# Designing a minibinder against a Vibrio S26 family signal peptidase

This site on a Vibrio S26 family signal peptidase asks a binder to cover nonpolar side chains while satisfying the charged groups among them. Much of the surface is loop, where exposed backbone also needs hydrogen-bond partners. A 94-residue helical minibinder has to trade these against each other without leaving polar groups stranded away from water.

Target sequence: MINANLYKKKCNKNLGFQKPSLAKRLLSGVIVCGIGYLGMNAFKDRYTIMVDYTGYRCLDARFLLVDKYDKSHVPGDIVAIAGEGVPILPDEHRYIKLVAGVEGDVVSFDGEFVTSSTGFNWKAPLSGEYEAAKKKYNLGTEWALKKNEIFLIGDTPHSLDGRVVGPSNPDYIIGKAYVLF

Starting binder: SHYSAEHEEMIIKSANSYLRKQGYSKKARREVRRNLEEGFKEVRKARREIKDEKEFRQEMFNILKKYIRKGLKEGGANFTDSQVEYLADMLMFV

Backbone model:
Amino acid sequence: MINANLYKKKCNKNLGFQKPSLAKRLLSGVIVCGIGYLGMNAFKDRYTIMVDYTGYRCLDARFLLVDKYDKSHVPGDIVAIAGEGVPILPDEHRYIKLVAGVEGDVVSFDGEFVTSSTGFNWKAPLSGEYEAAKKKYNLGTEWALKKNEIFLIGDTPHSLDGRVVGPSNPDYIIGKAYVLF
Amino acid sequence: SHYSAEHEEMIIKSANSYLRKQGYSKKARREVRRNLEEGFKEVRKARREIKDEKEFRQEMFNILKKYIRKGLKEGGANFTDSQVEYLADMLMFV
């Protein structure tokens, strides 16, 4: 962002026959602000900032940059996805999830580790309710991912994701996400 | 676990989203929301009274199941015990 104050340092002595320097400085300021406005709009069109509370404390948060022009997703990527793509979760909400598998992969979950045919390996234990739910509903533990399927996991013990409900729909990916801080 | 008014609202919205996707009417979903809001008063009380996390989680599940059932019944919906139990179980992961 170019500061209008930089323009104020142009020469200011012996200006009696020059055009009004105030009018030129005002025009330059409008142009700089206009360029800044267009740049900010272009940034907001492509990117958004999301805050992800991955811990259980209010100070344990991550800020993520979501690239809405990049919907690519390979194992190990972090994506923002609309709730319409995740079973049960509210449609109007957006979620940050880790990609564990994509079309053609075989993903497994043993209650502690999510692993895949591509070598993905992530320690992702769920809460104690998982073992009871697994028996009660005969939950899947291995998924051969089909066309238009993506396997997404959260990084907390309390996350309703692929480990419980199986694959999600990648058509609802908002964009690839990057941890800022 | 992180238990707040925002988390309670996420659970309620998740229940509504599931019920809508299963074809339940707006009336039924509204009654489930109202009953779950009442149920969270009981969940908050249970959180204060039950020290053991496992016992608290079991009581929370029982409360969610009770109030989902009550809401569906008051909304005039047809449902099975299995459907109510499944939803309550899945909401415990939210």
């Amino acid at each position: 962002m170019i500061n209008a104050n930089l323009y104020k340092k142009k020469c200011n002595k012996n200006l009696g026959f020059q055009k009004p320097s105030l009018a030129k400085r005002l025009l330059s300021g409008v142009i700089v602000c206009g360029i800044g406005y267009l740049g900010m709009n272009a940034f907001k069109d492509r990117y958004t900032i999301m805050v992800d509370y991955t811990g259980y404390r209010c100070l344990d948060a991550r800020f993520l940059l979501v690239d809405k022009y990049d919907k690519s997703h390979v194992p190990g990527d972090i994506v923002a996805i609309a709730g319409e793509g995740v079973p049960i979760l509210p449609d109007e909400h957006r979620y940050i999830k880790l990609v564990a598998g994509v079309e053609g992969d075989v993903v497994s979950f043993d209650g502690e580790f999510v692993t895949s045919s591509t070598g993905f390996n992530w320690k992702a234990p769920l809460s104690g309710e998982y073992e009871a739910a697994k028996k009660k509903y005969n939950l899947g533990t291995e998924w051969a991912l089909k066309k238009n399927e993506i396997f997404l996991i959260g990084d907390t013990p309390h996350s309703l994701d692929g480990r419980v409900v199986g694959p999600s729909n990648p058509d609802y990916i908002i964009g690839k996400a990057y941890v800022l801080f | 676990s992180h238990y707040s008014a925002e988390h309670e609202e996420m659970i309620i919205k998740s229940a509504n989203s599931y019920l809508r996707k299963q074809g339940y009417s707006k009336k039924a979903r509204r009654e489930v929301r109202r009953n779950l809001e009442e149920g969270f008063k009981e969940v908050r009380k249970a959180r204060r009274e039950i020290k053991d996390e496992k016992e608290f989680r079991q009581e929370m599940f029982n409360i969610l199941k009770k109030y989902i059932r009550k809401g569906l019944k008051e909304g005039g919906a047809n449902f099975t015990d299995s459907q109510v139990e499944y939803l309550a179980d899945m909401l415990m992961f939210v």

The binder's first helix lies along the target loop from Ile88 to His93. Its fourth helix meets the target's Glu129, Tyr130, Ala133, Lys136, Tyr137, Leu160 and Val164. All structures and binding outcomes here are computed estimates, and none has been measured. Each design makes substitutions in the parent, the best binder up to that point.

## 1. Serine 14 to valine

The predicted verdict on serine 14 to valine is improved binding. In the binder's first helix, Ser14 only grazes the target's Ile88, Leu89 and Pro90, whereas valine rests against Ile88 and Pro90. A branched hydrocarbon plausibly suits this nonpolar loop, at least with the rest of the binder as it stands. Although the binder's Met10 loses touch with Pro90, this design becomes the parent.

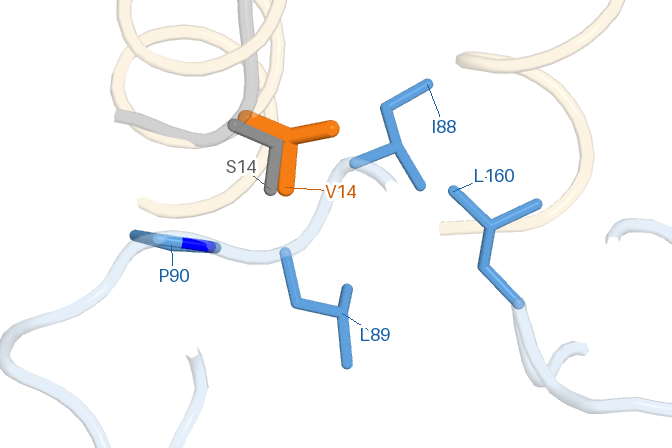
Serine 14 to valine beside the target's Ile88, Leu89, Pro90 and Leu160, with the old side chain gray, the new one orange and target residues blue. Dashes in these pictures mark polar contacts in a single prediction; a bond that most other predictions lack is treated as absent in the text.

## 2. Phenylalanine 93 to leucine

The expected effect on affinity of phenylalanine 93 to leucine is detrimental. From the fourth helix, Phe93 contacts the target's Glu129, Tyr130, Ala133, Leu160 and Val164, and its backbone hydrogen-bonds to that of Ser159. Leucine gives up Ala133, Val164 and the Ser159 bond, and gains a backbone hydrogen bond to Tyr130. The binder's Met90 also leaves Val164. The thinner coverage may matter in this parent, which keeps Phe93.

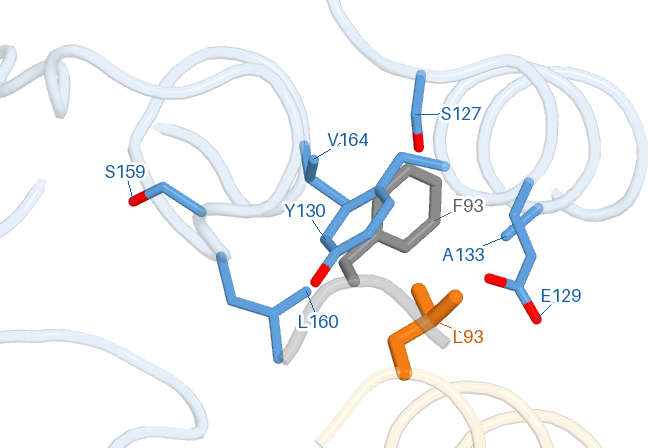
Phenylalanine 93 to leucine among target residues including Glu129, Tyr130, Ala133, Leu160 and Val164.

## 3. Methionine 92 to phenylalanine

With methionine 92 to phenylalanine, engagement of the target is predicted to wane. Met92, in the fourth helix, only brushes the target's Glu129 and His158, and the ring brushes His158 alone. The added bulk finds no new surface, but the contacts do not clearly explain the loss. The parent stands.

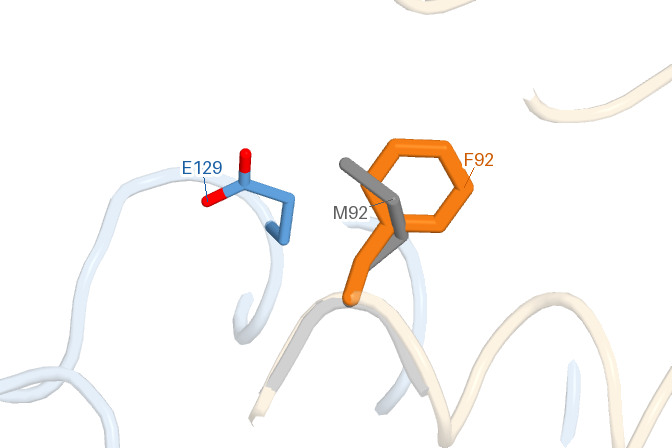
Methionine 92 to phenylalanine near the target's Glu129.

## 4. Phenylalanine 93 to serine

If phenylalanine 93 is changed to serine, binding is predicted to weaken greatly. No reliable bound arrangement emerges, so new contacts cannot be assigned. A small hydroxyl side chain probably cannot cover the nonpolar surface around the target's Tyr130 and Leu160. The substitution is dropped.

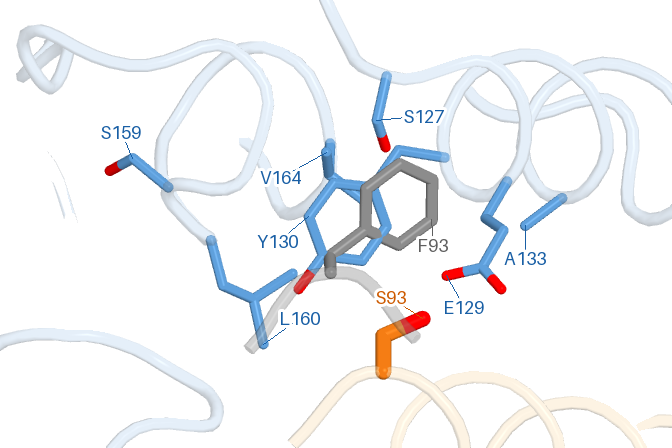
Phenylalanine 93 to serine with target residues including Tyr130, Ala133, Leu160 and Val164.

## 5. Methionine 10 to phenylalanine

For methionine 10 to phenylalanine, the computed verdict is improved binding. In the parent, this first-helix methionine reaches only the target's His93. Phenylalanine spans Pro90, His93 and Tyr95, while the binder's Lys13 comes off Pro90. A flat, rigid aromatic likely fits these ring-bearing residues better than a flexible chain does. The new parent carries Phe10 and Val14.

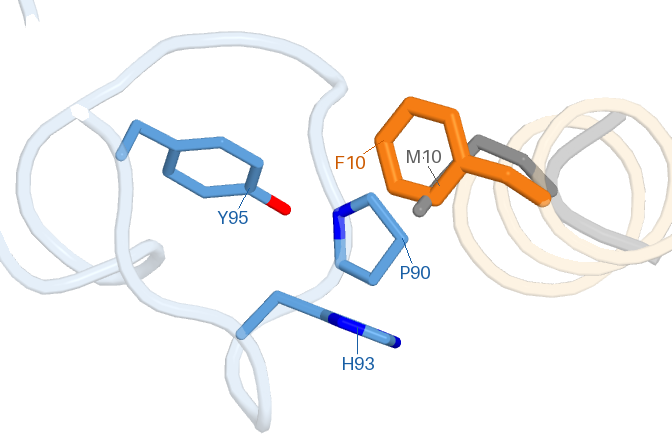
Methionine 10 to phenylalanine beside the target's Pro90, His93 and Tyr95.

## 6. Phenylalanine 93 to leucine, alongside Phe10

In this parent, the predicted effect of phenylalanine 93 to leucine on affinity is detrimental. As before, leucine keeps the target's Glu129, Tyr130 and Leu160 but releases Ala133, Val164 and the bond to Ser159. The first helix shifts too: Phe10 leaves the target's Tyr95, and Val14 picks up Ile88. The two helices thus appear to influence each other's seating. The parent is retained.

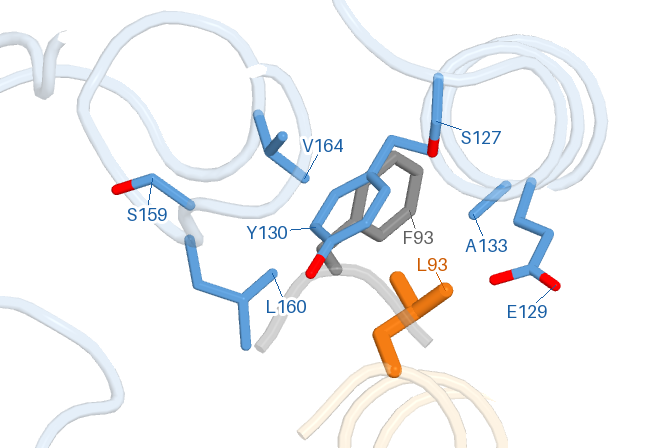
Phenylalanine 93 to leucine with target residues including Tyr130, Ala133, Ser159, Leu160 and Val164.

## 7. Tyrosine 86 to phenylalanine and methionine 90 to tryptophan

With tyrosine 86 to phenylalanine and methionine 90 to tryptophan, modelled engagement falls sharply. In the parent's fourth helix, Tyr86 lies against the target's Tyr137 and makes a backbone hydrogen bond to it, while Met90 touches Val164. The variant cannot be placed on the target with confidence. Tryptophan may be too bulky, or the tyrosine hydroxyl may matter, and this pairing cannot separate the two. Neither substitution is kept.

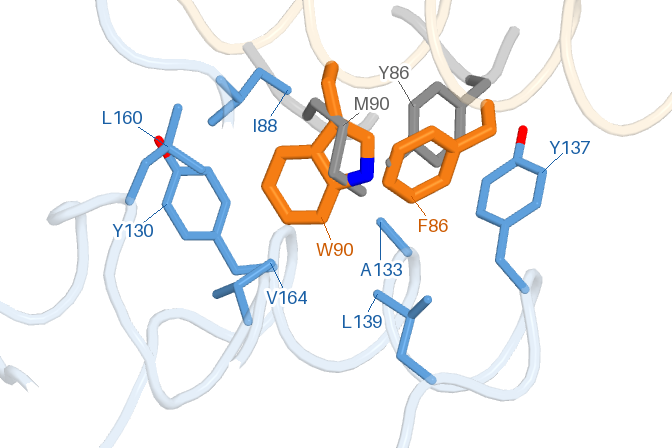
Tyrosine 86 to phenylalanine and methionine 90 to tryptophan near target residues including Ile88, Tyr137, Leu139 and Val164.

## 8. Lysine 21 to valine and phenylalanine 93 to methionine

If lysine 21 becomes valine and phenylalanine 93 becomes methionine, binding is expected to weaken greatly. In the first helix, Lys21 forms a salt bridge with the target's Asp91 and a hydrogen bond to the Leu89 backbone. Valine, short and uncharged, makes no lasting contact. Methionine touches the same target side chains as Phe93 but lacks its bond to Ser159. Losing the lysine is a plausible cause, though either substitution could contribute. Both are dropped.

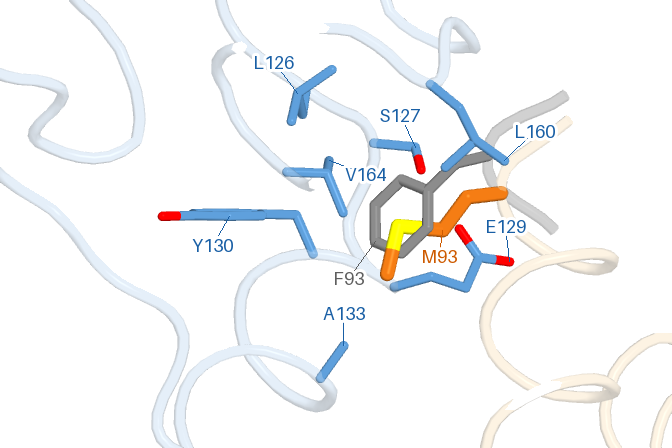
Phenylalanine 93 to methionine among target residues including Glu129, Tyr130, Ala133, Leu160 and Val164.

## 9. Valine 14 to serine and phenylalanine 93 to leucine

The predicted verdict on valine 14 to serine with phenylalanine 93 to leucine is improved binding. Serine exchanges valine's contact with the target's Pro90 for a light touch along the loop, and leucine sits against Glu129, Tyr130 and Leu160. The binder's Phe10 trades the target's Tyr95 for Leu89, and Lys13 settles onto Pro90 and Glu92.

Leucine alone is unfavorable in this same parent (design 6), so restoring serine makes the difference when Leu93 is present. Perhaps the smaller residue lets the first helix seat in a way that suits leucine. Ser14 with Phe10 and Phe93 is untested, so leucine's own contribution is unknown. Both substitutions pass to the new parent.

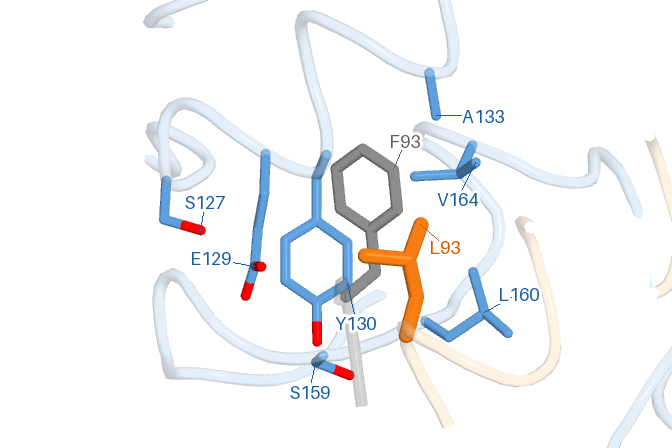
Phenylalanine 93 to leucine near target residues including Glu129, Tyr130 and Leu160.

## 10. Asparagine 78 to aspartate and serine 82 to alanine

No effect on affinity is expected from asparagine 78 to aspartate with serine 82 to alanine. Binder position 78, in a loop, makes no stable contact as either residue. Ser82, in the fourth helix, only skims the target's Tyr137, and losing that touch appears to cost little. The parent stays.

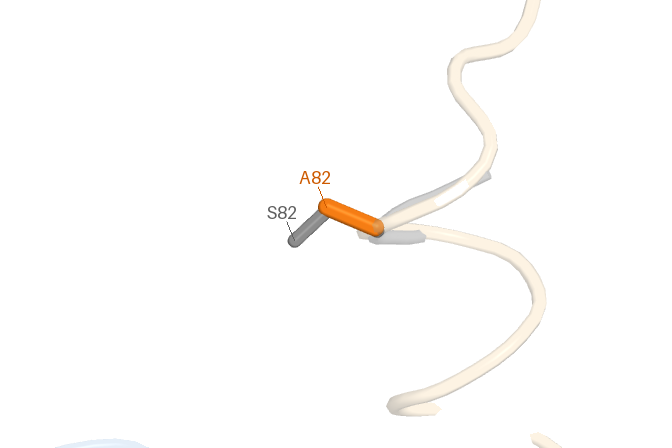
Serine 82 to alanine, with no target residue close enough to be drawn.

## 11. Glutamate 6 to alanine and asparagine 78 to aspartate

With glutamate 6 to alanine and asparagine 78 to aspartate, predicted engagement persists essentially unchanged. A negative charge leaves the first helix and another appears in the loop, but neither position holds on to the target before or after. Neither substitution is adopted.

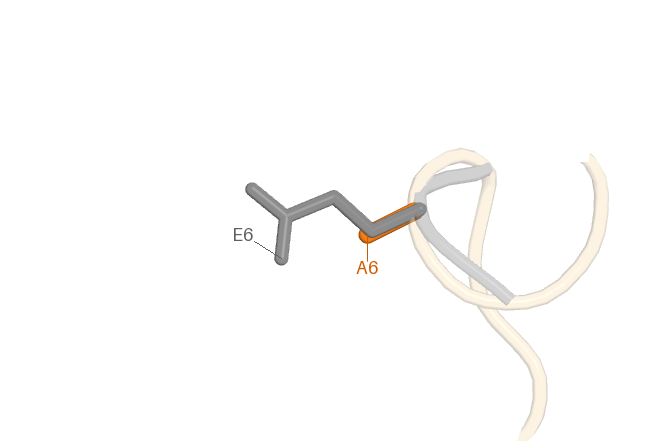
Glutamate 6 to alanine, with no target residue near enough to show.

## 12. Glutamate 6 to alanine and glutamine 22 to asparagine

If glutamate 6 becomes alanine and glutamine 22 becomes asparagine, modelled binding stays about the same. Both first-helix positions remain out of regular contact with the target. A hydrogen bond appears between the binder's Ser1 and the target's Glu129 without evident benefit, and the parent stands.

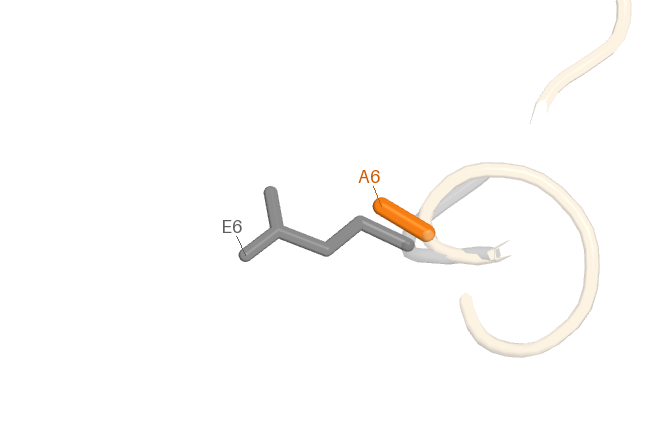
Glutamate 6 to alanine, with no target residue within drawing range.

## 13. Asparagine 78 to aspartate and serine 82 to aspartate

For asparagine 78 to aspartate with serine 82 to aspartate, the computed verdict is essentially unchanged binding. Ser82's faint contact with the target's Tyr137 disappears, and neither carboxylate finds a target partner. Both probably remain in water. The parent is kept.

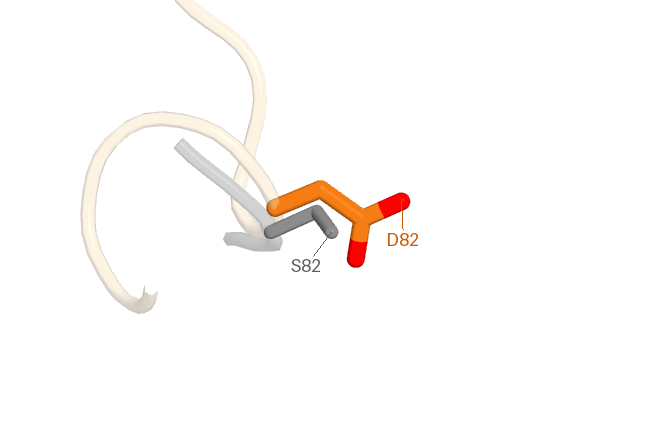
Serine 82 to aspartate, with no target residue close enough to appear.

## 14. Leucine 93 to methionine

The expected effect on affinity of leucine 93 to methionine is detrimental. Methionine preserves leucine's contacts with the target's Glu129, Tyr130 and Leu160, including the backbone hydrogen bond, and adds Ala133. The contacts therefore do not explain the loss, though ordering a more flexible side chain may carry a cost. Leu93 stays.

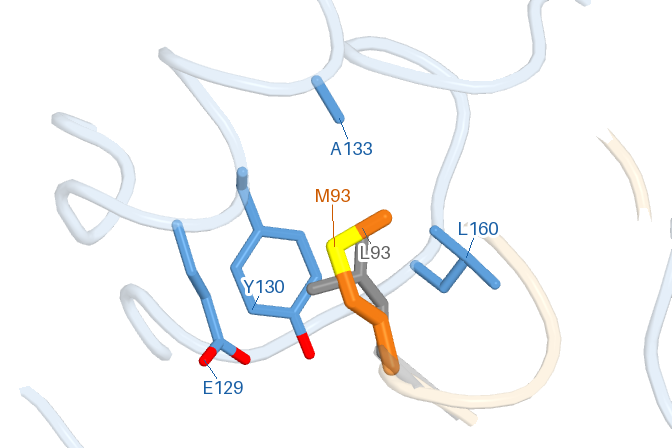
Leucine 93 to methionine beside the target's Glu129, Tyr130, Ala133 and Leu160.

## 15. Arginine 20 to lysine

With arginine 20 to lysine, engagement is predicted to hold about level. Either residue forms a salt bridge from the first helix to the target's Asp91, suggesting that the positive charge matters more than the group carrying it. The binder's Tyr86 loses contact with the target's Leu139 at no apparent cost. The parent keeps arginine.

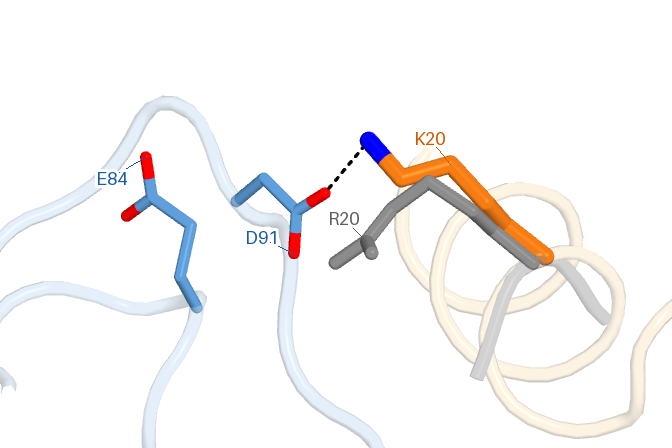
Arginine 20 to lysine near the target's Glu84 and Asp91.

## The best design and what the target wants

Design 9 is the best overall, with a confidently modelled interface and predicted binding far better than the start's. Its net substitutions are methionine 10 to phenylalanine and phenylalanine 93 to leucine.

Final binder: SHYSAEHEEFIIKSANSYLRKQGYSKKARREVRRNLEEGFKEVRKARREIKDEKEFRQEMFNILKKYIRKGLKEGGANFTDSQVEYLADMLMLV

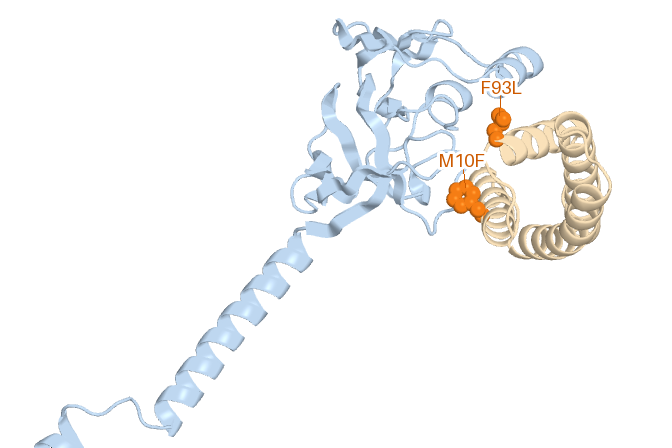
The final complex, with the target pale blue, the binder pale orange and side chains that differ from the start shown as orange spheres.

Along the first helix, the predictions favor an aromatic ring at binder position 10 against the target's Pro90 and His93, and a positive charge at 20 facing Asp91. The best design also keeps Lys21 and Ser17, which satisfy Asp91 and the loop backbone, along with Lys13 against Pro90 and Glu92 and Tyr18 against Ile88.

Along the fourth helix, they favor a substantial hydrophobic side chain at 93, over the target's Tyr130 and Leu160. It is best chosen together with position 14: phenylalanine is preferred with Val14, but the best combination tested is Leu93 with Ser14 and Phe10. The binder's Tyr86 and Met90 cover the target's Tyr137 and Ile88. Its Glu85 and Asp89 pair with the target's Lys136, and its Arg57 with Glu129, though these salt bridges are not tested by substitution.

The predictions argue against serine or methionine at 93, phenylalanine at 92, Phe86 combined with Trp90, and Val21 combined with Met93. The substitutions tried at binder positions 6, 22, 78 and 82 offer no predicted gain.